# Fitting a nanobody to a charged face of FMN reductase

A surface crowded with lysine, arginine and glutamate poses a chemical problem. These side chains are comfortable in water, and a binder that covers them has to replace the interactions they give up. This site on an FMN reductase from Bacteroidota mixes such charges with aromatic rings and prolines, spread over helices and loops.

The target: MEHTISIIYGSVRTDRQGIKAVKYLEQKLQERNIKVNFIDPLEYQLPLLDKMYKEFKPGTAPESMEKISKMLSESDGFLIVTGEYNHSLPPALKNMLDHFQREYYFKPSAIASYSAGSFGGVRAAVHLRVVVGELGMPAISSMLPFPVIGELFDDRLNPKNERIELSTNRFIDELLWYVQAFTNQRNKGVPY

The starting nanobody: QVQLVESGGALVQPGGSLRLSCAASGFTLRNAYLRWYRQAPGKEREWVAGMDTDTDSTSYEDSVKGRFTISRDDARNTVYLQMNSLKPEDTAVYYCNVASSGYYWGQGTQVTVSS

Every structure and outcome here is a computed prediction, untested by experiment. Numbering runs sequentially along each chain, without an antibody scheme. Each trial changes the running best nanobody, beginning with the starting design.

## CDR1, CDR2 and their neighbours

Q: In the model, does Y33F with T58I tighten or loosen the complex?

A: It loosens the modelled complex greatly. Binder Y33, in CDR1, rests against target Y53, K54 and R102 and hydrogen-bonds to the K54 backbone, while binder T58, in CDR2, only grazes target K57. Losing the tyrosine hydroxyl may be the cost, but the variant cannot be placed reliably, and the two changes are not separated.

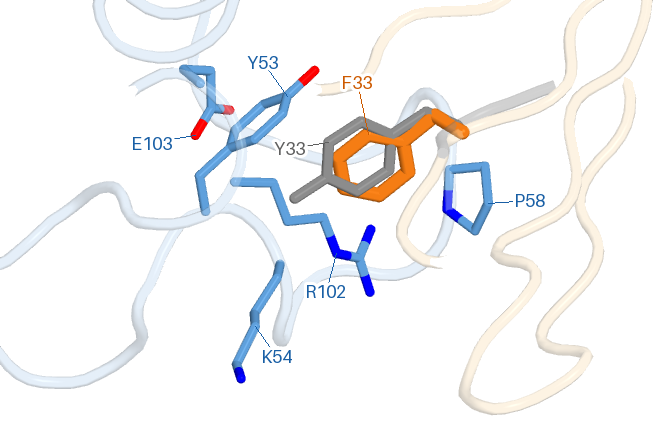
Y33F beside target Y53, K54 and R102, with the old side chain gray, the new one orange and target residues blue. Dashes in these pictures mark polar contacts in a single prediction; only those that persist from model to model count as bonds in the text.

Q: Should I prioritize R35Q with A99K when choosing binders to make?

A: Yes, predicted binding rises, and both changes carry forward. In CDR3, A99 hardly reaches target S73. The longer K99 hydrogen-bonds to target Y53 and S69, lies against Y53 and S73, and forms a salt bridge with E66. Binder Q35 gives up the arginine's hydrogen bond to target Y53, so the lysine seems to take over that job while adding others.

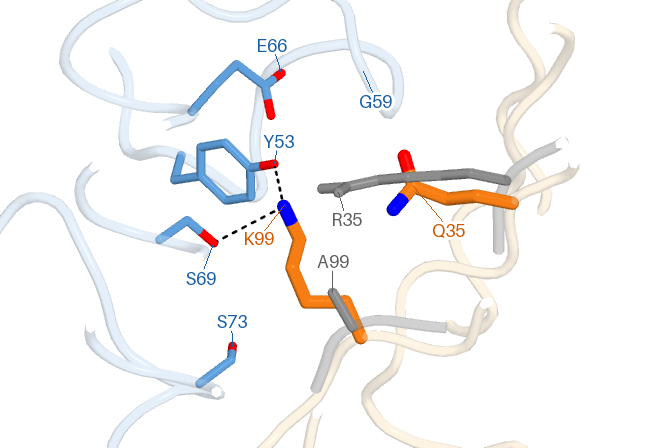
A99K and R35Q with target Y53, G59, E66, S69 and S73.

Q: Where does S59G stand relative to the running best?

A: Ahead in predicted binding, so it is kept. Binder S59 hydrogen-bonds to the backbone of target P58, whereas glycine only brushes K57 and P58. The binder's framework W47 now settles against that proline as Y33 leaves it. Removing a side chain may let the target loop sit closer to the tryptophan, a fit apparently worth more than the hydrogen bond.

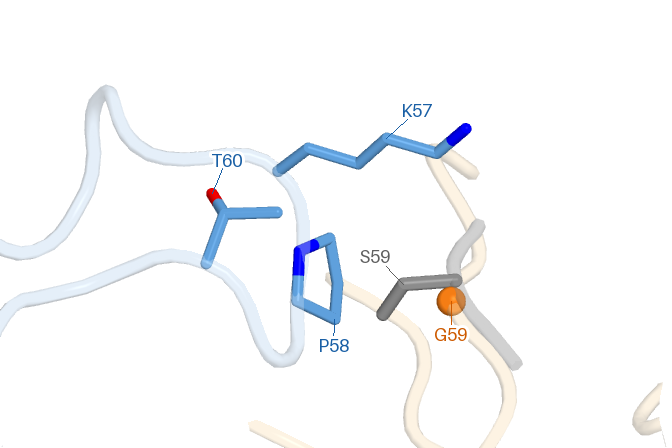
S59G beside target K57, P58 and T60.

Q: With Y33E and S100T, would the binder hold on more firmly?

A: No, less firmly, the model predicts. Binder E33 touches target P58 but loses the tyrosine's contacts with Y53, K54 and R102. Binder T100 keeps the backbone hydrogen bond to target S73. That makes the missing ring the likelier cause, although binder R30 also loses a bond to the backbone of target P191.

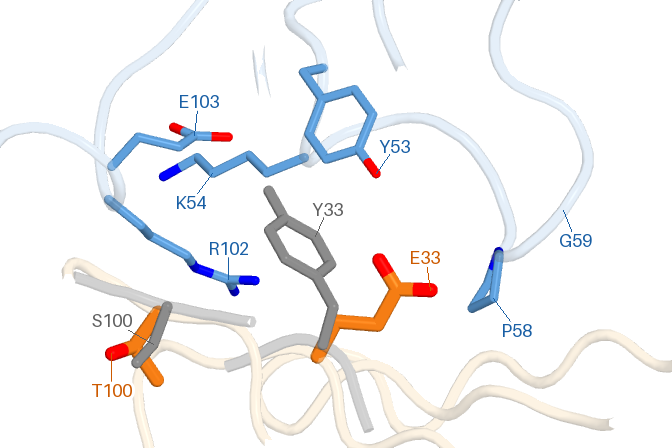
Y33E and S100T with target Y53, K54, P58 and R102.

Q: Rank D52Y with T58Y against the running best: which binds more strongly?

A: The running best is predicted to be stronger. Binder Y52 trades the aspartate's salt bridge to target R102 for packing against K54 and P58, while binder position 58 stays at the fringe. In CDR1, R30, N31 and Y33 lose hydrogen bonds to the target backbone, though N31 gains one to target R102. Those losses may outweigh the new packing.

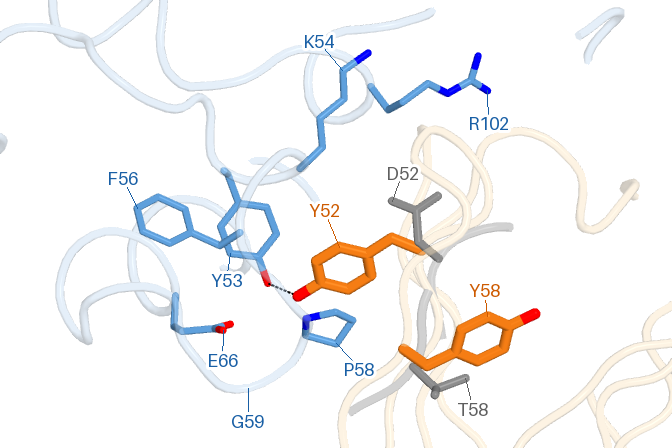
D52Y and T58Y with target K54, P58 and R102.

## CDR3 and the surrounding loops

Q: What is the expected affinity change for L29F with S101P?

A: A predicted increase, and both join the running best. Binder S101 touches target Y105 and makes a backbone hydrogen bond to K107. Proline gives up that bond but nestles against target Y105, F106 and V190, a nonpolar patch that plausibly suits its ring. Binder V2 also gains a backbone bond with target N187. Binder position 29 has no steady contact before or after, though it could contribute indirectly.

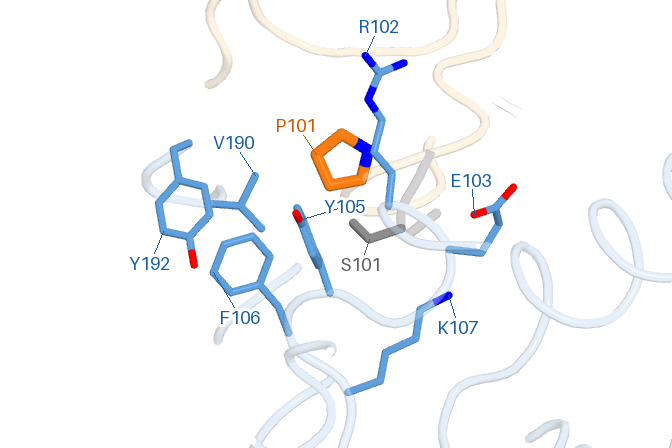
S101P with target Y105, F106, K107 and V190.

Q: Does R30I with G102V tighten or loosen the modelled complex?

A: It loosens it in the model. Binder V102 packs against target V190, which glycine only skims, but I30 loses the arginine's contact with target Y192. Binder Y33 also slips off target K54 and R102, and binder K99 loses its salt bridge, which by now is with target E103. The local gain seems too small to cover these losses.

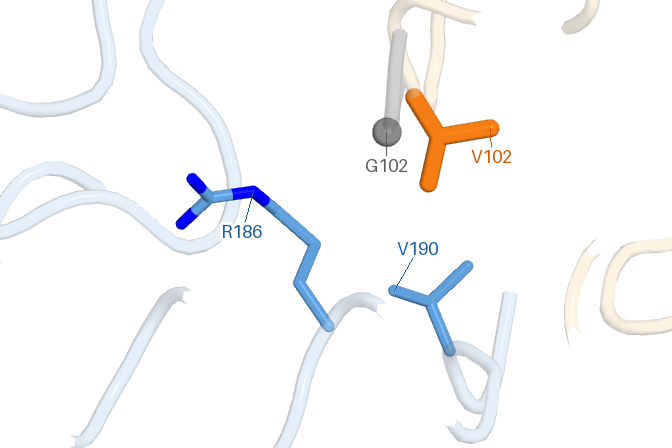
G102V beside target R186 and V190.

Q: Does K99Y with S100W deserve priority?

A: No, predicted binding falls sharply. In the running best, K99 hydrogen-bonds to target S69 and S73 and pairs with E103, while binder S100 bonds to target S73 and leans on R102. The variant has no dependable placement. Two bulky rings may crowd this polar region, and the positive charge is gone too.

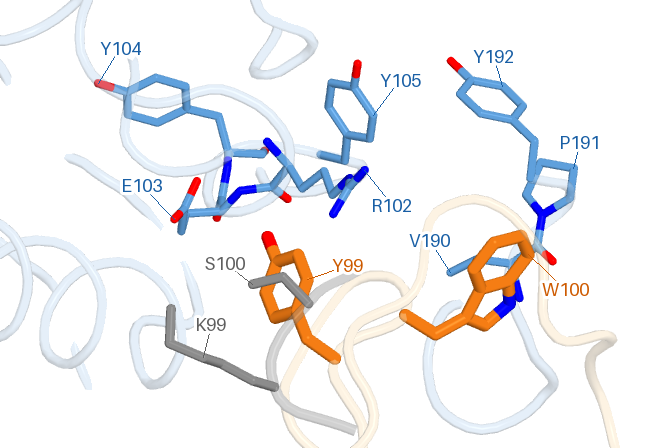
K99Y and S100W laid onto the earlier design's pose, near target R102, E103, Y105 and V190.

Q: Where does S57D with K99Y stand against the running best?

A: Far behind in predicted binding. Again the model settles on no convincing arrangement. Binder S57 has only glancing contact with target K57 and P58, so suspicion falls mainly on losing the lysine's network, although the added aspartate cannot be cleared.

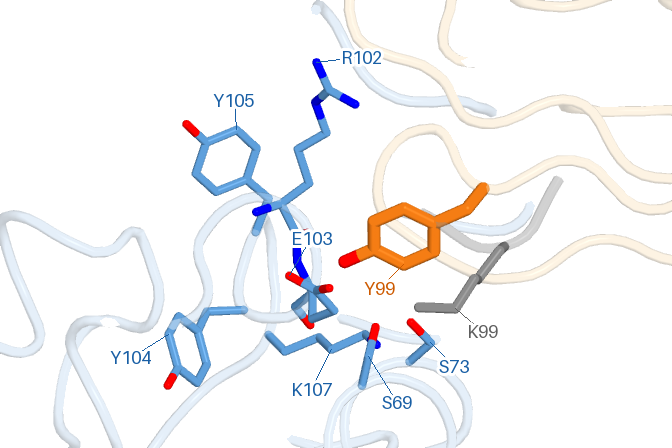
K99Y laid onto the earlier design's pose, near target S69, S73 and E103.

## Around target K54, P58 and R102

Q: Given D52Y and T58I, would the binder hold the target more firmly?

A: Yes, more firmly in the prediction, and both carry forward. Binder Y52 again exchanges the salt bridge to target R102 for packing on K54 and P58, and binder Y33 shifts from target K54 and R102 onto P58. Aromatic faces often pair well with proline rings. Binder I58 remains peripheral.

D52Y lost ground when paired with T58Y, but both its partner and the background, now carrying L29F and S101P, differ here. The direct contacts of the changed residues do not explain the reversal.

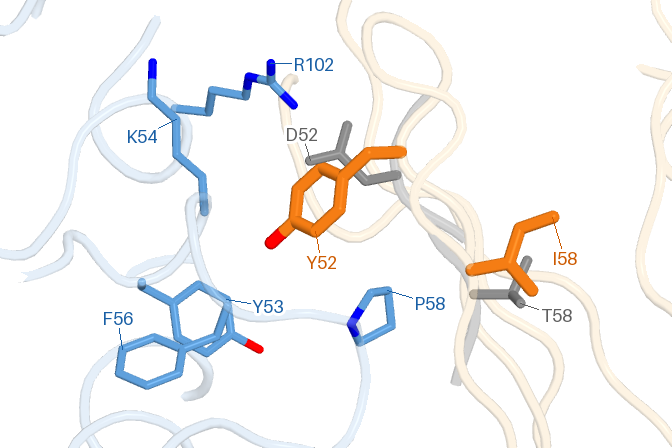
D52Y and T58I with target K54, F56, P58 and R102.

Q: Which ranks as the stronger binder, Y52D with Y103D or the running best?

A: The running best, by a wide predicted margin. Binder D52 recovers its salt bridge to target R102 at the expense of the ring's packing. Binder Y103 lies against target S73 and E74, and aspartate there puts a negative charge beside that glutamate. Repulsion probably adds to any cost of the reversion.

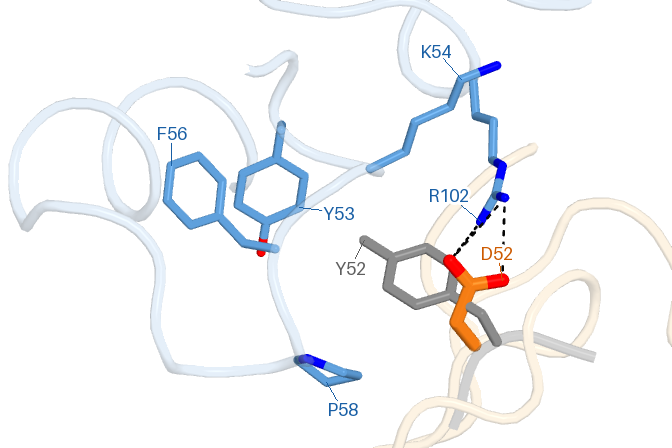
Y52D with target K54, P58 and R102.

Q: What affinity change is expected from Y33W?

A: A predicted decrease. Binder Y33 touches target Y53 and P58, whereas tryptophan spreads over Y53, K54, R102 and E103. Meanwhile, the salt bridges from binder D54 to target R102 and from binder K99 to target E103 disappear. The larger ring appears to gain its surface by disturbing neighbouring charge pairs.

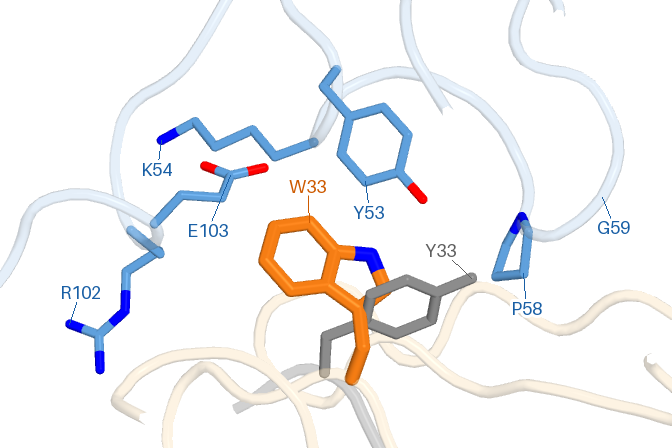
Y33W with target Y53, K54, P58, R102 and E103.

## CDR3 beside target S73 and E74

Q: In the model, does S100A with G102H tighten or loosen the complex?

A: It loosens the modelled complex considerably. Binder A100 loses the serine's contact with target R102. Binder H102, replacing a glycine that scarcely meets the target, reaches target E74, D76 and K107. However, binder Y33 and K99 both stop packing against target Y53, and K99 loses its bond to the target S69 backbone. New contacts at the edge may be pulling the centre out of place.

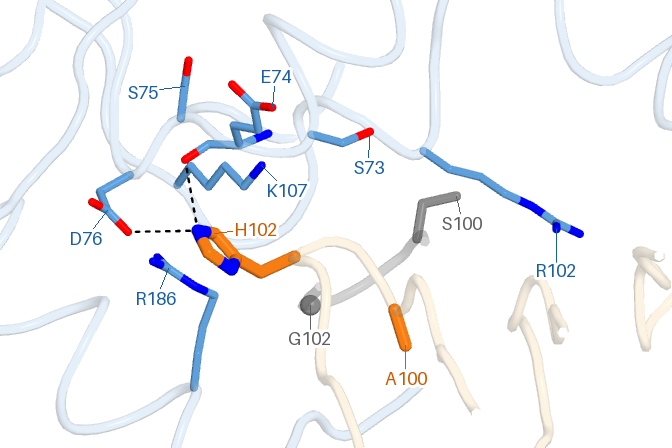
G102H and S100A with target E74, D76, R102 and K107.

Q: Should Y103H with Y104E go high on the list to make?

A: No, predicted binding drops steeply. Binder Y103 covers target S73 and E74, and binder Y104 hydrogen-bonds to the backbone of target R186. A smaller ring and a carboxylate probably cannot do those jobs, but the variant's position is too uncertain to show what fails.

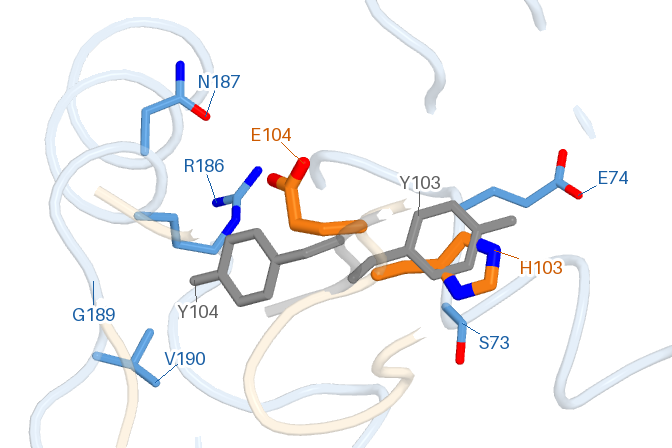
Y103H and Y104E laid onto the earlier design's pose, near target S73, E74 and R186.

## Target Y53 and the adjoining loop

Q: Where does F27I with Y33F stand relative to the running best?

A: Far behind in computed binding. Binder I27 loses the phenylalanine's contact with target V190. Binder F33 keeps target P58 but leaves Y53, and binder K99 loses contacts with target Y53 and S69. Both trials containing Y33F fare badly, which suggests that the hydroxyl matters, though neither isolates it.

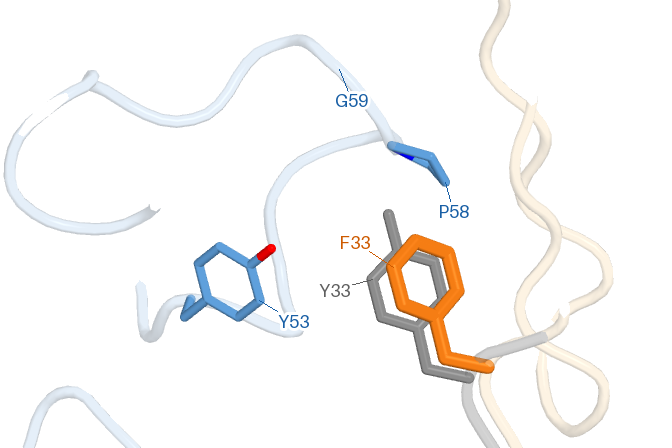
Y33F with target Y53, P58 and G59.

Q: Would S57H with K99E give the binder a firmer hold?

A: No, the predicted hold is much weaker. Binder H57, like the serine, only skims the target loop. Binder E99 still hydrogen-bonds to target S69 and S73, but loses the packing against Y53, the bond to the S69 backbone and the salt bridge to E103. Hydrogen bonding alone seems a poor substitute for lysine's reach and positive charge.

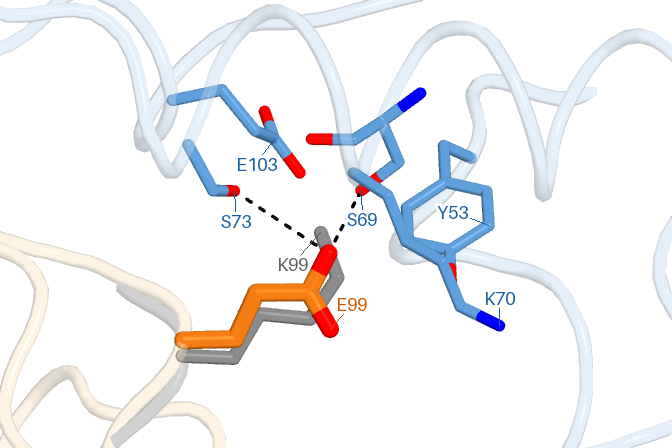
K99E with target Y53, S69, S73 and E103.

Q: What is the expected affinity change for S57D with G59S?

A: A predicted decrease. Binder D57 stays marginal, while S59 regains the hydrogen bond to the target P58 backbone that glycine lacks. Farther away, binder P101 loses its packing against target Y105. The aspartate may contribute, but the result agrees with the earlier single change that favors glycine.

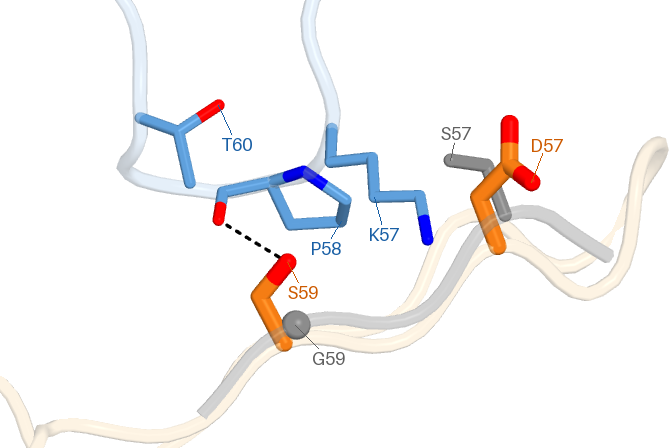
G59S and S57D beside target K57, P58 and T60.

## What this target wants

The best design overall carries L29F, R35Q, D52Y, T58I, S59G, A99K and S101P. It is predicted to bind far better than the start, with a confidently modelled interface.

Its sequence: QVQLVESGGALVQPGGSLRLSCAASGFTFRNAYLQWYRQAPGKEREWVAGMYTDTDSIGYEDSVKGRFTISRDDARNTVYLQMNSLKPEDTAVYYCNVKSPGYYWGQGTQVTVSS

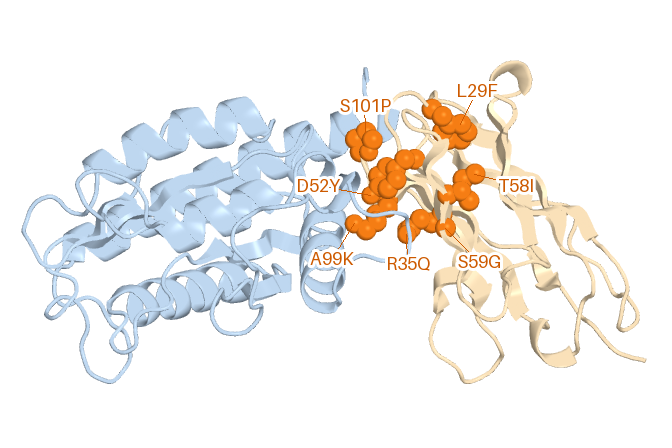
The whole final complex, with the target pale blue, the binder pale orange and side chains that differ from the start as orange spheres.

The predictions favor a long, positive side chain at binder position 99, where lysine ties together target Y53, S69, S73 and E103. Binder D54 supplies the opposite charge for target R102. Around target P58, they favor aromatic rings from binder Y33, W47 and, in this background, Y52, with glycine at position 59 apparently making room.

In CDR3, the favored design sets P101 against target Y105 and F106, Y103 over target S73 and E74, and Y104 at the backbone of target R186. Binder F27 and V2 extend the interface to target V190 and N187.

The predictions argue against tryptophan at binder position 33 and serine at 59. Less directly, through paired changes, they disfavor phenylalanine or glutamate at 33, replacing K99 or S100, enlarging G102, and putting acids at 103 or 104. On this surface, an extra contact tends not to pay when it unsettles the network around binder Y33 and K99.